# Fitting an antibody Fv to a charged patch on horse NK-lysin

This site on the saposin B-type domain of horse NK-lysin, an antimicrobial peptide, mixes acidic side chains, lysines, exposed backbone and small nonpolar patches across helices and loops. A binder has to compensate for the water it strips from the polar groups while fitting the surface between them.

Target sequence: QGIACWSCRKILQKLEDLVGEQPNEATINEAASRVCRNLGLLRGACKKIMRTCLRLISRDILAGKKPQEVCVDIKLCKHKA

Starting Fv: VH: QVQLQESGPGLVKPSETLSLTCTVSGFSVNARGTHWVRQAPGKGLEWLGVIYTKGEITYNTPFTSRLTISVDTSKNQFSLKLSSVTAADTAVYYCARRQRRYFAHWGQGTLVTVSS VL: EIVLTQSPDFQSVTPKEKVTITCRASQSVDRYQHWYQQKPDQSPKLLIKHSYKISSGIPSRFSGSGSGTDFTLTINSLEAEDAATYYCQQHEGGIYTFGQGTKLEIK

Structure prediction before any mutation:
């Protein structure tokens, strides 16, 4: 898995932490509005991911998918064999 | 707050279809869905499947040919049908609601016995 | 499919002792492993979520640890009410699996 996959997993882990224990559309959108803050070099990639993939990310978080699984669905990680 | 209650007949004859209903209250419609889990007497917990309020379904692999899960959103009811039952299907059946990746809310369970 | 194997299957324990139960996953589940307690004729009750986070209302004598494939539930000073069966659980690929259970009985 490349640097795009690693970056995606870091960003989605932070998003999941901000969403908390009660995921719903409102809490996910609120978390997404803040997730890219203080990410240093990852901020640009984070903003692009949130702008282009949030709908699929939100669906996957509501389904309980882990960050690695979400990142496969948005094509930034490869599926492990 | 969040409450789940299973209901259905306690006795089902072999080869017939087991039917159960889970009535839920205290949560709004979203994608988290309702899960079915069973436990044979003296045995461990076995996950059966999940249905989301938008109708998406995942079944545990051994049950894909016999298990049907459905939802009636107007009644906040989820249903389970298991066809062609045998004595091996005797179990307590639970409905449960996932929070994140764990089951935070469980019904009290209902025993279904498969016997002549 | 990820298999969860618990150890031991059964343990007879003395009150006030420290009790440790383990759960091993056939593949890494990171920290996404959870513990439940089930007393006779009751529904399972969530004890520990995400390996180490104690669920609301659970006594502080319960703790969890581990990441990857090896997880531990510890009861630091066992009480009689802790006699129960304990299950570990994980989720991967939309499929939920439980360990086979560990039954604790009080001597």
């Amino acid at each position: 898995q490349g640097i795009a996959c690693w970056s995606c997993r870091k960003i989605l882990q932070k998003l999941e932490d901000l969403v908390g224990e009660q995921p719903n559309e409102a809490t996910i959108n609120e978390a997404a509005s803040r997730v890219c803050r203080n990410l240093g070099l990852l901020r640009g990639a984070c903003k692009k991911i949130m702008r282009t993939c949030l709908r699929l990310i939100s669906r996957d978080i509501l389904a309980g998918k882990k960050p690695q699984e979400v990142c496969v669905d948005i094509k930034l990680c490869k599926h492990k064999a | 707050q969040v409450q789940l209650q299973e209901s259905g007949p306690g006795l089902v004859k072999p080869s017939e279809t087991l039917s159960l209903t889970c009535t839920v209250s205290g949560f709004s419609v979203n994608a988290r869905g309702t899960h079915w889990v069973r436990q044979a007497p003296g045995k461990g917990l076995e996950w059966l499947g999940v249905i989301y309020t938008k109708g998406e379904i995942t079944y545990n692999t051994p049950f894909t040919s016999r298990l049907t899960i459905s939802v009636d959103t107007s009644k906040n009811q989820f249903s389970l049908k298991l066809s062609s039952v045998t004595a091996a299907d005797t179990a307590v059946y639970y409905c449960a609601r996932r929070q994140r990746r764990y089951f935070a809310h469980w019904g009290q369970g209902t025993l279904v016995t498969v016997s002549s | 499919e990820i298999v969860l194997t618990q150890s031991p299957d059964f343990q007879s324990v003395t009150p006030k002792e420290k009790v440790t139960i383990t759960c091993r996953a056939s593949q890494s589940v990171d920290r996404y492993q959870h513990w439940y307690q089930q007393k006779p004729d009751q529904s399972p009750k969530l004890l520990i979520k995400h390996s180490y986070k104690i669920s609301s209302g659970i006594p502080s004598r319960f703790s969890g640890s581990g990441s990857g494939t090896d997880f531990t539930l510890t009861i630091n000073s066992l009480e009689a009410e802790d006699a129960a069966t304990y299950y570990c659980q994980q989720h991967e690929g939309g499929i939920y699996t439980f360990g086979q259970g560990t039954k604790l009985e009080i001597k």

Every structure and effect here is a computational prediction, without experimental confirmation. Binder residues carry H: or L: for the heavy or light chain, and unprefixed residues belong to the target. Numbering is sequential along each chain. Each design is compared with the baseline, the best design so far.

## 1. L:S55Q

The L:S55Q variant is predicted to keep about the same affinity. Neither serine nor glutamine at this CDR-L2 position holds a contact with the target, and the contact shifts in the heavy chain bring no net benefit. The starting Fv remains the baseline.

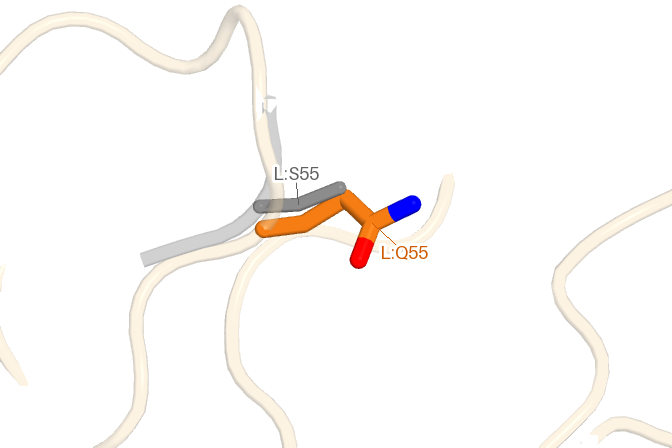
L:S55Q, with the old side chain gray and the new one orange; target residues, blue in close-ups, are too distant to appear here. These views use one predicted model apiece and draw its polar contacts as dashes; the description keeps to bonds found in a majority of the models.

## 2. H:T53I and H:R101H

The predicted binding verdict on H:T53I with H:R101H is an improvement. In CDR-H3, H:His101 replaces the arginine's salt bridge to Glu16 with a hydrogen bond. It loses the bond to the Lys65 backbone but still bonds to the Gly64 backbone and rests against Lys66. Meanwhile, L:Tyr32 gains packing with Glu16, and L:His91 with Lys66.

A smaller, mostly neutral ring may sit more comfortably beside Lys66. Position H:53 in CDR-H2 makes no lasting contact either way, though an indirect contribution is possible. Both substitutions are carried forward.

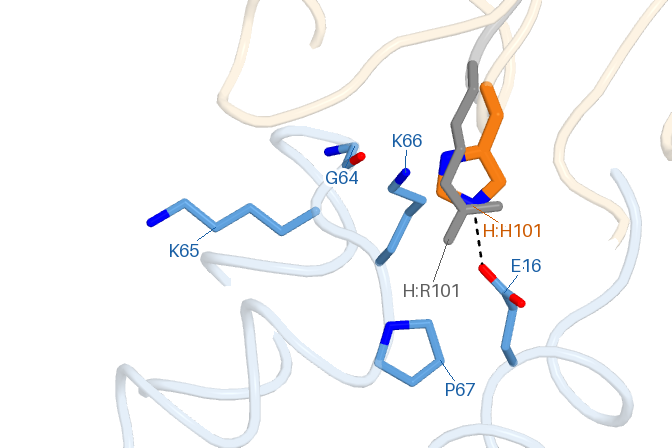
H:R101H with target Glu16, Gly64, Lys65, Lys66 and Pro67.

## 3. H:Y52W and H:Q99R

Per the model, binding after H:Y52W and H:Q99R moves sharply downward. In the baseline, H:Tyr52 in CDR-H2 and H:Gln99 in CDR-H3 hydrogen-bond to the backbones of Ala63 and Glu21, respectively. Larger side chains might disrupt those bonds, but the variant cannot be placed reliably on the target, so the cause stays open. Neither is kept.

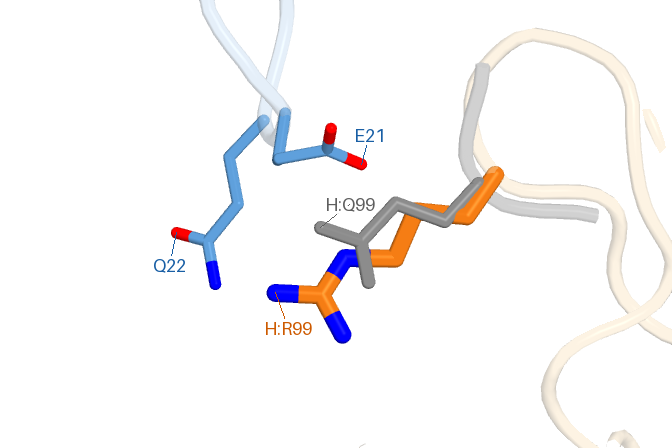
H:Q99R with target Glu21 and Gln22.

## 4. H:R100Y

Under H:R100Y, the interface is expected to become much weaker. H:Arg100 in CDR-H3 forms salt bridges with Glu16 and Glu21, bonds to the Gly20 backbone and lies against Pro23. Tyrosine gives no dependable binding geometry and is dropped. It removes the charge and adds a broad, rigid ring, and this design cannot separate those effects.

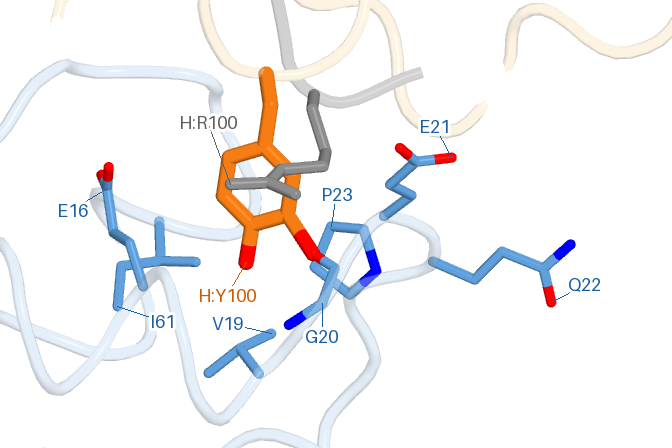
H:R100Y with target residues including Glu16, Gly20, Glu21 and Pro23.

## 5. H:Q99Y and L:H91E

With H:Q99Y and L:H91E in place, the modelled Fv probably binds worse. H:Tyr99 trades the bond to the Glu21 backbone for one to Gln22, and L:Glu91 in CDR-L3 adds a salt bridge to Lys66. However, H:Arg100 loses its packing against Gly20 and Pro23, which may outweigh the new contacts. The baseline stands.

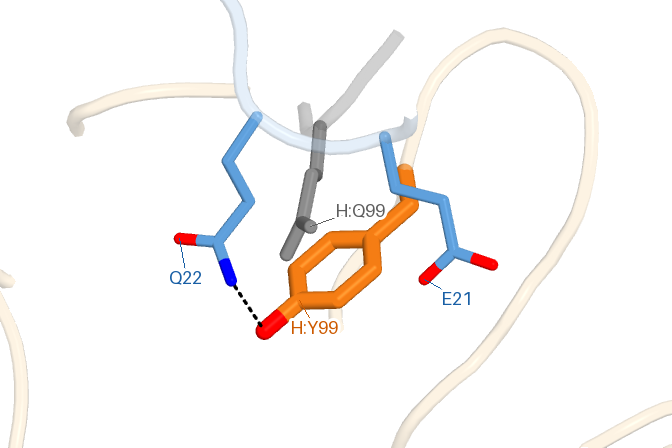
H:Q99Y with target Glu21 and Gln22.

## 6. H:R100L and L:E92Y

The variant with H:R100L and L:E92Y is predicted to lose much of its affinity. The pair removes the charges behind the salt bridges from H:Arg100 to Glu16 and Glu21 and from L:Glu92, in CDR-L3, to Lys66. No trustworthy complex emerges, and neither substitution can be blamed alone. The pair is discarded.

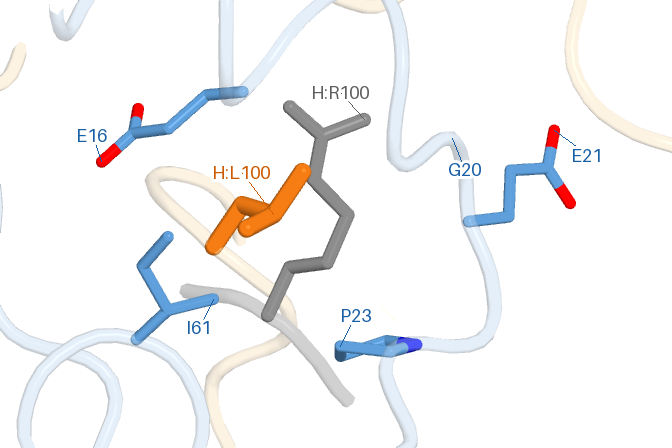
H:R100L with target Glu16, Gly20, Glu21, Pro23 and Ile61.

## 7. H:R98Q and H:R100L

For H:R98Q with H:R100L, the computed verdict is much worse binding. H:Arg98 in CDR-H3 normally hydrogen-bonds to the backbone of Leu62 and Ala63, so this pair alters the grip on that helix end as well as on the acidic patch. The resulting placement is too uncertain to show which matters more, and the baseline is unchanged.

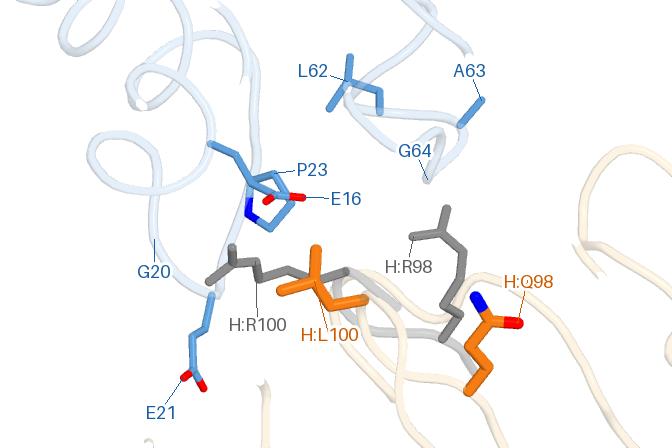
H:R98Q and H:R100L with target residues including Glu16, Glu21, Pro23, Leu62 and Ala63.

## 8. L:H91K and L:E92Q

After L:H91K and L:E92Q, modelled binding falls far below the baseline. L:His91 and L:Glu92 both hold Lys66, the former through packing and its own backbone, the latter through charge. Adding a lysine while removing the acid plausibly makes this spot repel Lys66, though there is no reliable structure to check. Both are dropped.

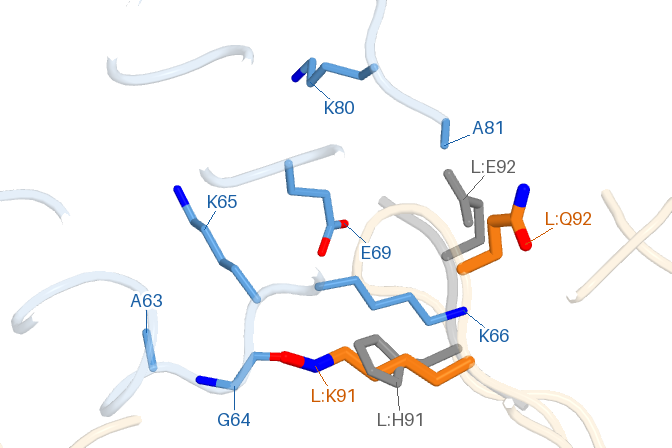
L:H91K and L:E92Q with target residues including Gly64, Lys66 and Glu69.

## 9. H:T34L and H:E56S

Under H:T34L and H:E56S, the predicted interface becomes far weaker. Neither position, in CDR-H1 and CDR-H2 respectively, engages the target before or after. Some packing on Glu16 and Glu21 disappears while contacts appear at Ala63 and Gly64, which does not explain so large a loss. Neither substitution is kept.

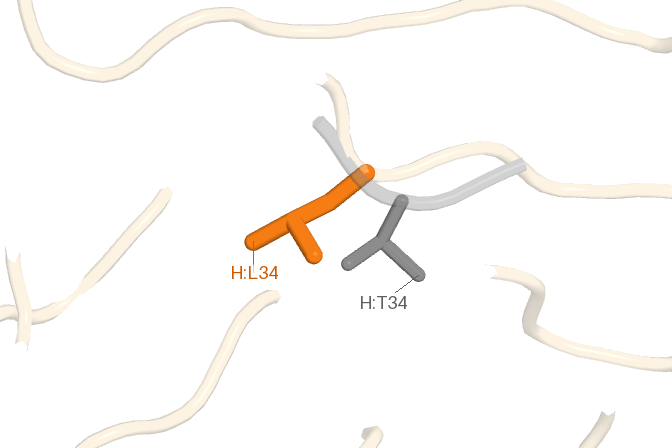
H:T34L, with no target residue near enough to draw.

## 10. H:R98Q

With H:R98Q alone, the Fv is expected to bind far worse. The arginine that bonds to the Leu62 and Ala63 backbone is gone, and the model finds no convincing way to seat the binder. Carbonyls at a helix end suit a long, positive hydrogen-bond donor, which glutamine probably cannot replace. This substitution could by itself account for design 7, and H:Arg98 stays.

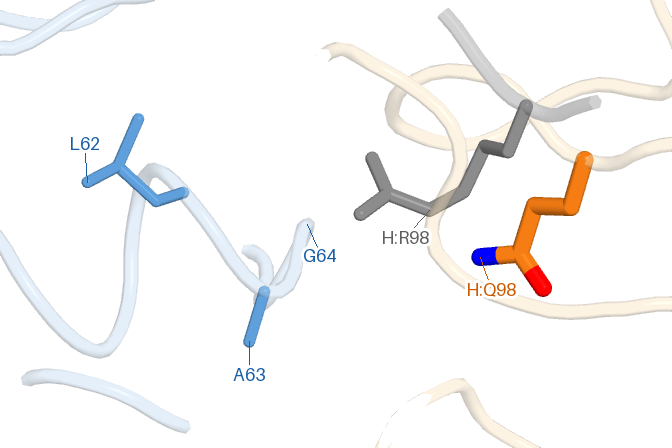
H:R98Q with target Leu62, Ala63 and Gly64.

## 11. L:K49N and L:H91Q

The L:K49N and L:H91Q variant loses predicted affinity. The framework residue L:Lys49 forms a salt bridge with Glu21, which the shorter, neutral asparagine hardly reaches, and H:Tyr102 also loses its bond to Glu21. L:Gln91 keeps the backbone bond to Lys66 and adds a bond to the Gly64 backbone, but lacks the histidine's packing. Either change could be responsible, and both are dropped.

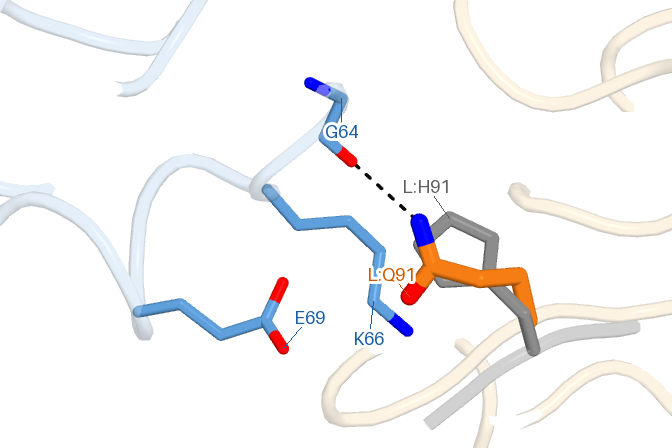
L:H91Q with target Gly64, Lys66 and Glu69.

## 12. H:R32I

The modelled verdict on H:R32I is improved binding. In CDR-H1, H:Arg32 lies against Pro23 and bonds to its backbone, whereas isoleucine keeps only the packing. A compact hydrophobic group plausibly covers the proline ring without the cost of desolvating a charge or ordering a long side chain. H:R32I joins the baseline.

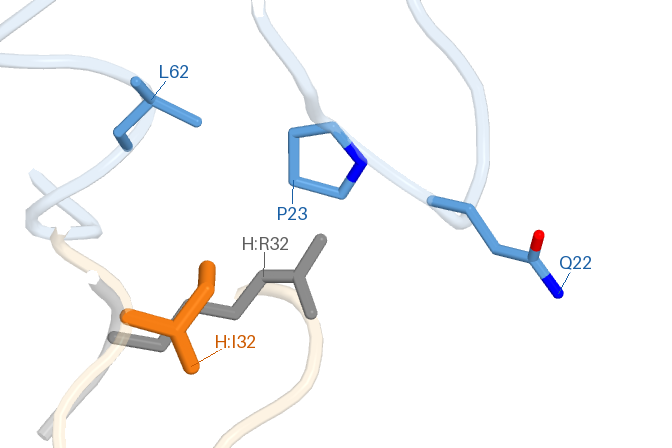
H:R32I with target Gln22, Pro23 and Leu62.

## 13. H:R100L and L:S55Q

Per the model, binding after H:R100L and L:S55Q moves sharply upward. H:Leu100 gives up the arginine's salt bridges and backbone bond and settles against Pro23, while L:Gln55 only grazes Glu21. Elsewhere, H:Ile32 reaches Leu62, L:Arg31 pairs with Asp17 and L:Tyr32 meets Pro67, although hydrogen bonds to Gln13 and Glu21 are lost.

Leucine may let the interface reseat around nonpolar contacts, which would make shape a likelier problem than lost charge for the tyrosine in design 4. In designs 6 and 7, leucine has different partner substitutions and lacks H:Ile32, and either difference could explain the reversal. L:S55Q is neutral in design 1 but is not tested alone on this baseline, so the gain belongs to the pair. Both are carried forward.

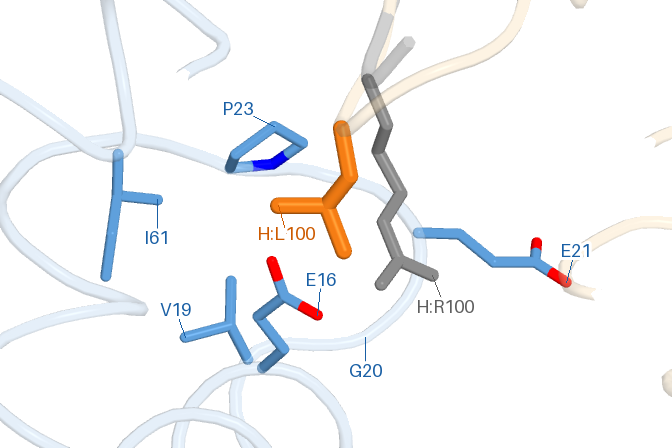
H:R100L with target residues including Glu16, Val19, Glu21, Pro23 and Ile61.

## 14. H:R98I and L:G93N

Under H:R98I and L:G93N, the interface is expected to weaken. Isoleucine cannot supply the arginine's bond to the Leu62 backbone, and the neighbouring bonds from H:Tyr52 to Ala63 and H:His101 to Gly64 also vanish. In CDR-L3, L:Asn93 bonds through its backbone to Glu69, apparently too little to compensate. The baseline stands.

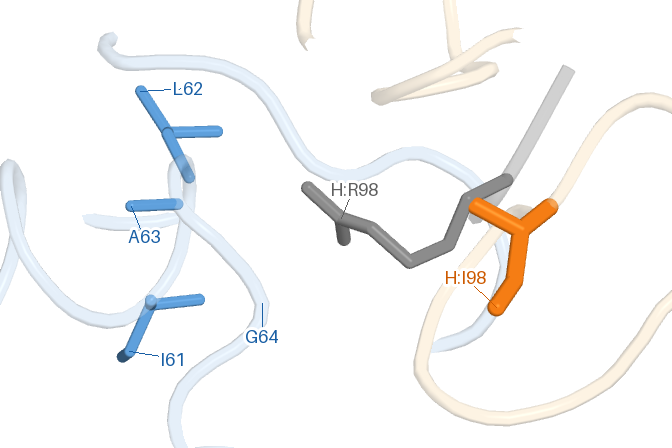
H:R98I with target Ile61, Leu62, Ala63 and Gly64.

## 15. H:N30S and H:Q99V

With H:N30S and H:Q99V in place, the modelled Fv binds about the same. H:Val99 loses the glutamine's bond to the Glu21 backbone but fits against Glu21 and Pro23, suggesting that packing can stand in for that bond. Position H:30 in CDR-H1 has no stable contact either way. Neither is adopted.

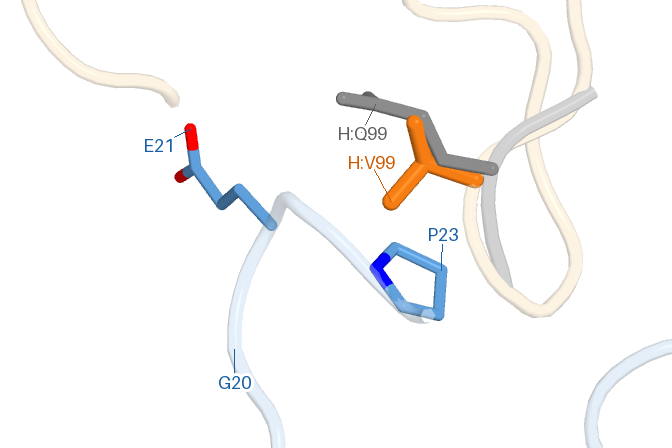
H:Q99V with target Gly20, Glu21 and Pro23.

## 16. L:Q33L and L:E92Y

The L:Q33L and L:E92Y variant is predicted to lose affinity. L:Tyr92 gives up the salt bridge to Lys66 and merely brushes Ala81, and heavy-chain bonds to the Ala63 and Gly64 backbone are lost. Position L:33 in CDR-L1 stays off the target, so the missing acid is the likelier cause, though it is not isolated. Both are dropped.

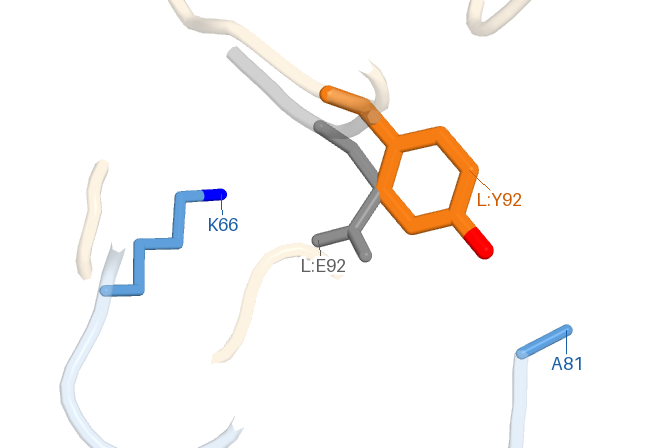
L:E92Y with target Lys66 and Ala81.

## 17. H:R98Q and L:R31I

For H:R98Q with L:R31I, the predicted verdict is much worse binding. H:Gln98 loses the Leu62 backbone bond and only skims Gly64, while L:Ile31 in CDR-L1 forfeits the salt bridge to Asp17. As in design 14, the bonds from H:Tyr52 and H:His101 to the target backbone go too, suggesting that H:Arg98 helps hold this region together. Neither is kept.

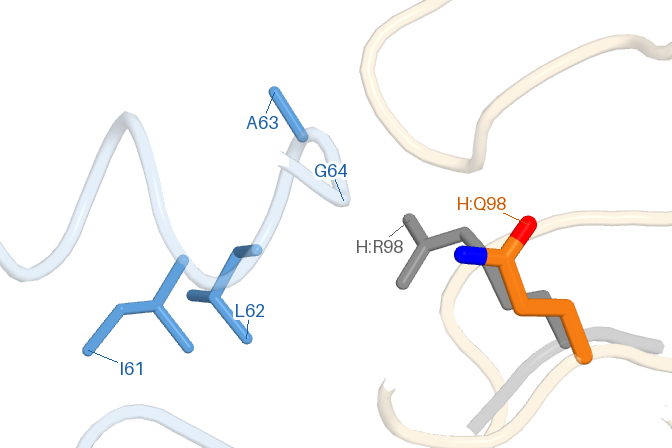
H:R98Q with target Ile61, Leu62, Ala63 and Gly64.

## 18. L:G93S

After L:G93S, computed binding moves neither up nor down appreciably. Serine, like glycine, makes only marginal contact with Glu69. H:Arg98 gains a bond to the Ala63 backbone and L:Arg31 swaps Asp17 for Gln13, shifts that may roughly cancel. Glycine stays.

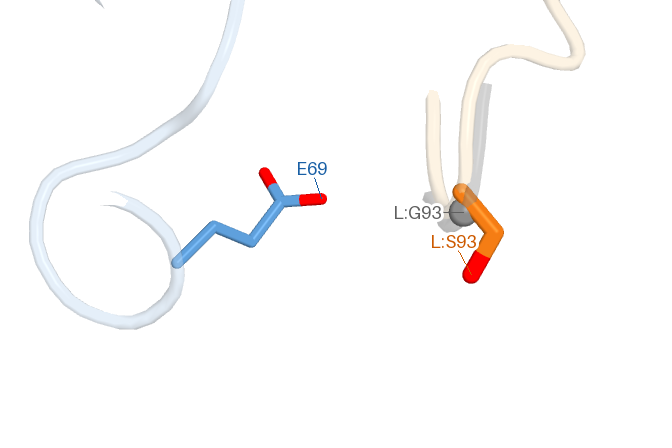
L:G93S with target Glu69.

## What this target wants

The best design overall is design 13, which carries H:R32I, H:T53I, H:R100L, H:R101H and L:S55Q. It is predicted to bind far better than the start, with a confidently modelled interface.

Final Fv: VH: QVQLQESGPGLVKPSETLSLTCTVSGFSVNAIGTHWVRQAPGKGLEWLGVIYIKGEITYNTPFTSRLTISVDTSKNQFSLKLSSVTAADTAVYYCARRQLHYFAHWGQGTLVTVSS VL: EIVLTQSPDFQSVTPKEKVTITCRASQSVDRYQHWYQQKPDQSPKLLIKHSYKIQSGIPSRFSGSGSGTDFTLTINSLEAEDAATYYCQQHEGGIYTFGQGTKLEIK

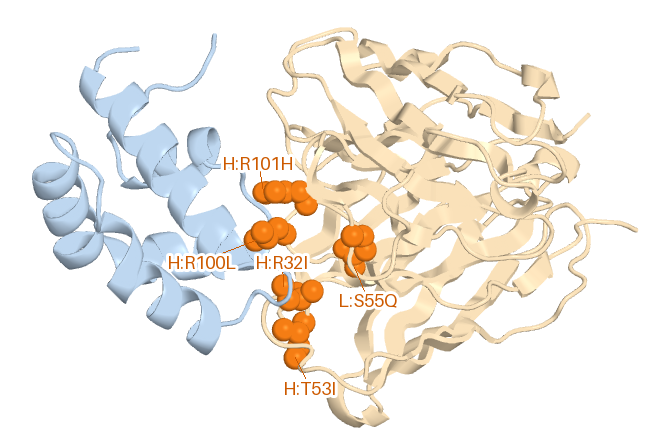
The final complex, with the target pale blue, the binder pale orange and side chains that differ from the start as orange spheres.

The predictions favor polar anchors combined with compact hydrophobic packing. The best-supported anchor is H:Arg98 on the Leu62 backbone, since every design that replaces it fares worse. Around it, they favor H:Tyr52 on the Ala63 backbone and H:His101 between Glu16 and Lys66. The light chain supplies complementary charges, L:Glu92 for Lys66 and L:Lys49 for Glu21, while the rings of L:Tyr32 and L:His91 lie against Lys66. Support for these comes from contacts and paired substitutions. L:Arg31 and L:Lys53 pair with Asp17, although the L:Arg31 bridge can lapse without a predicted penalty.

Near Pro23 and Leu62, the predictions favor aliphatic side chains, H:Ile32 and H:Leu100, even at the cost of salt bridges. They argue against tyrosine at H:100 and against replacing H:Arg98. On the weaker evidence of pairs, they also disfavor bulky residues at H:99, replacing L:His91, removing the charge at L:49 or L:92, and changing H:Thr34 and H:Glu56 together, even though neither of those touches the target.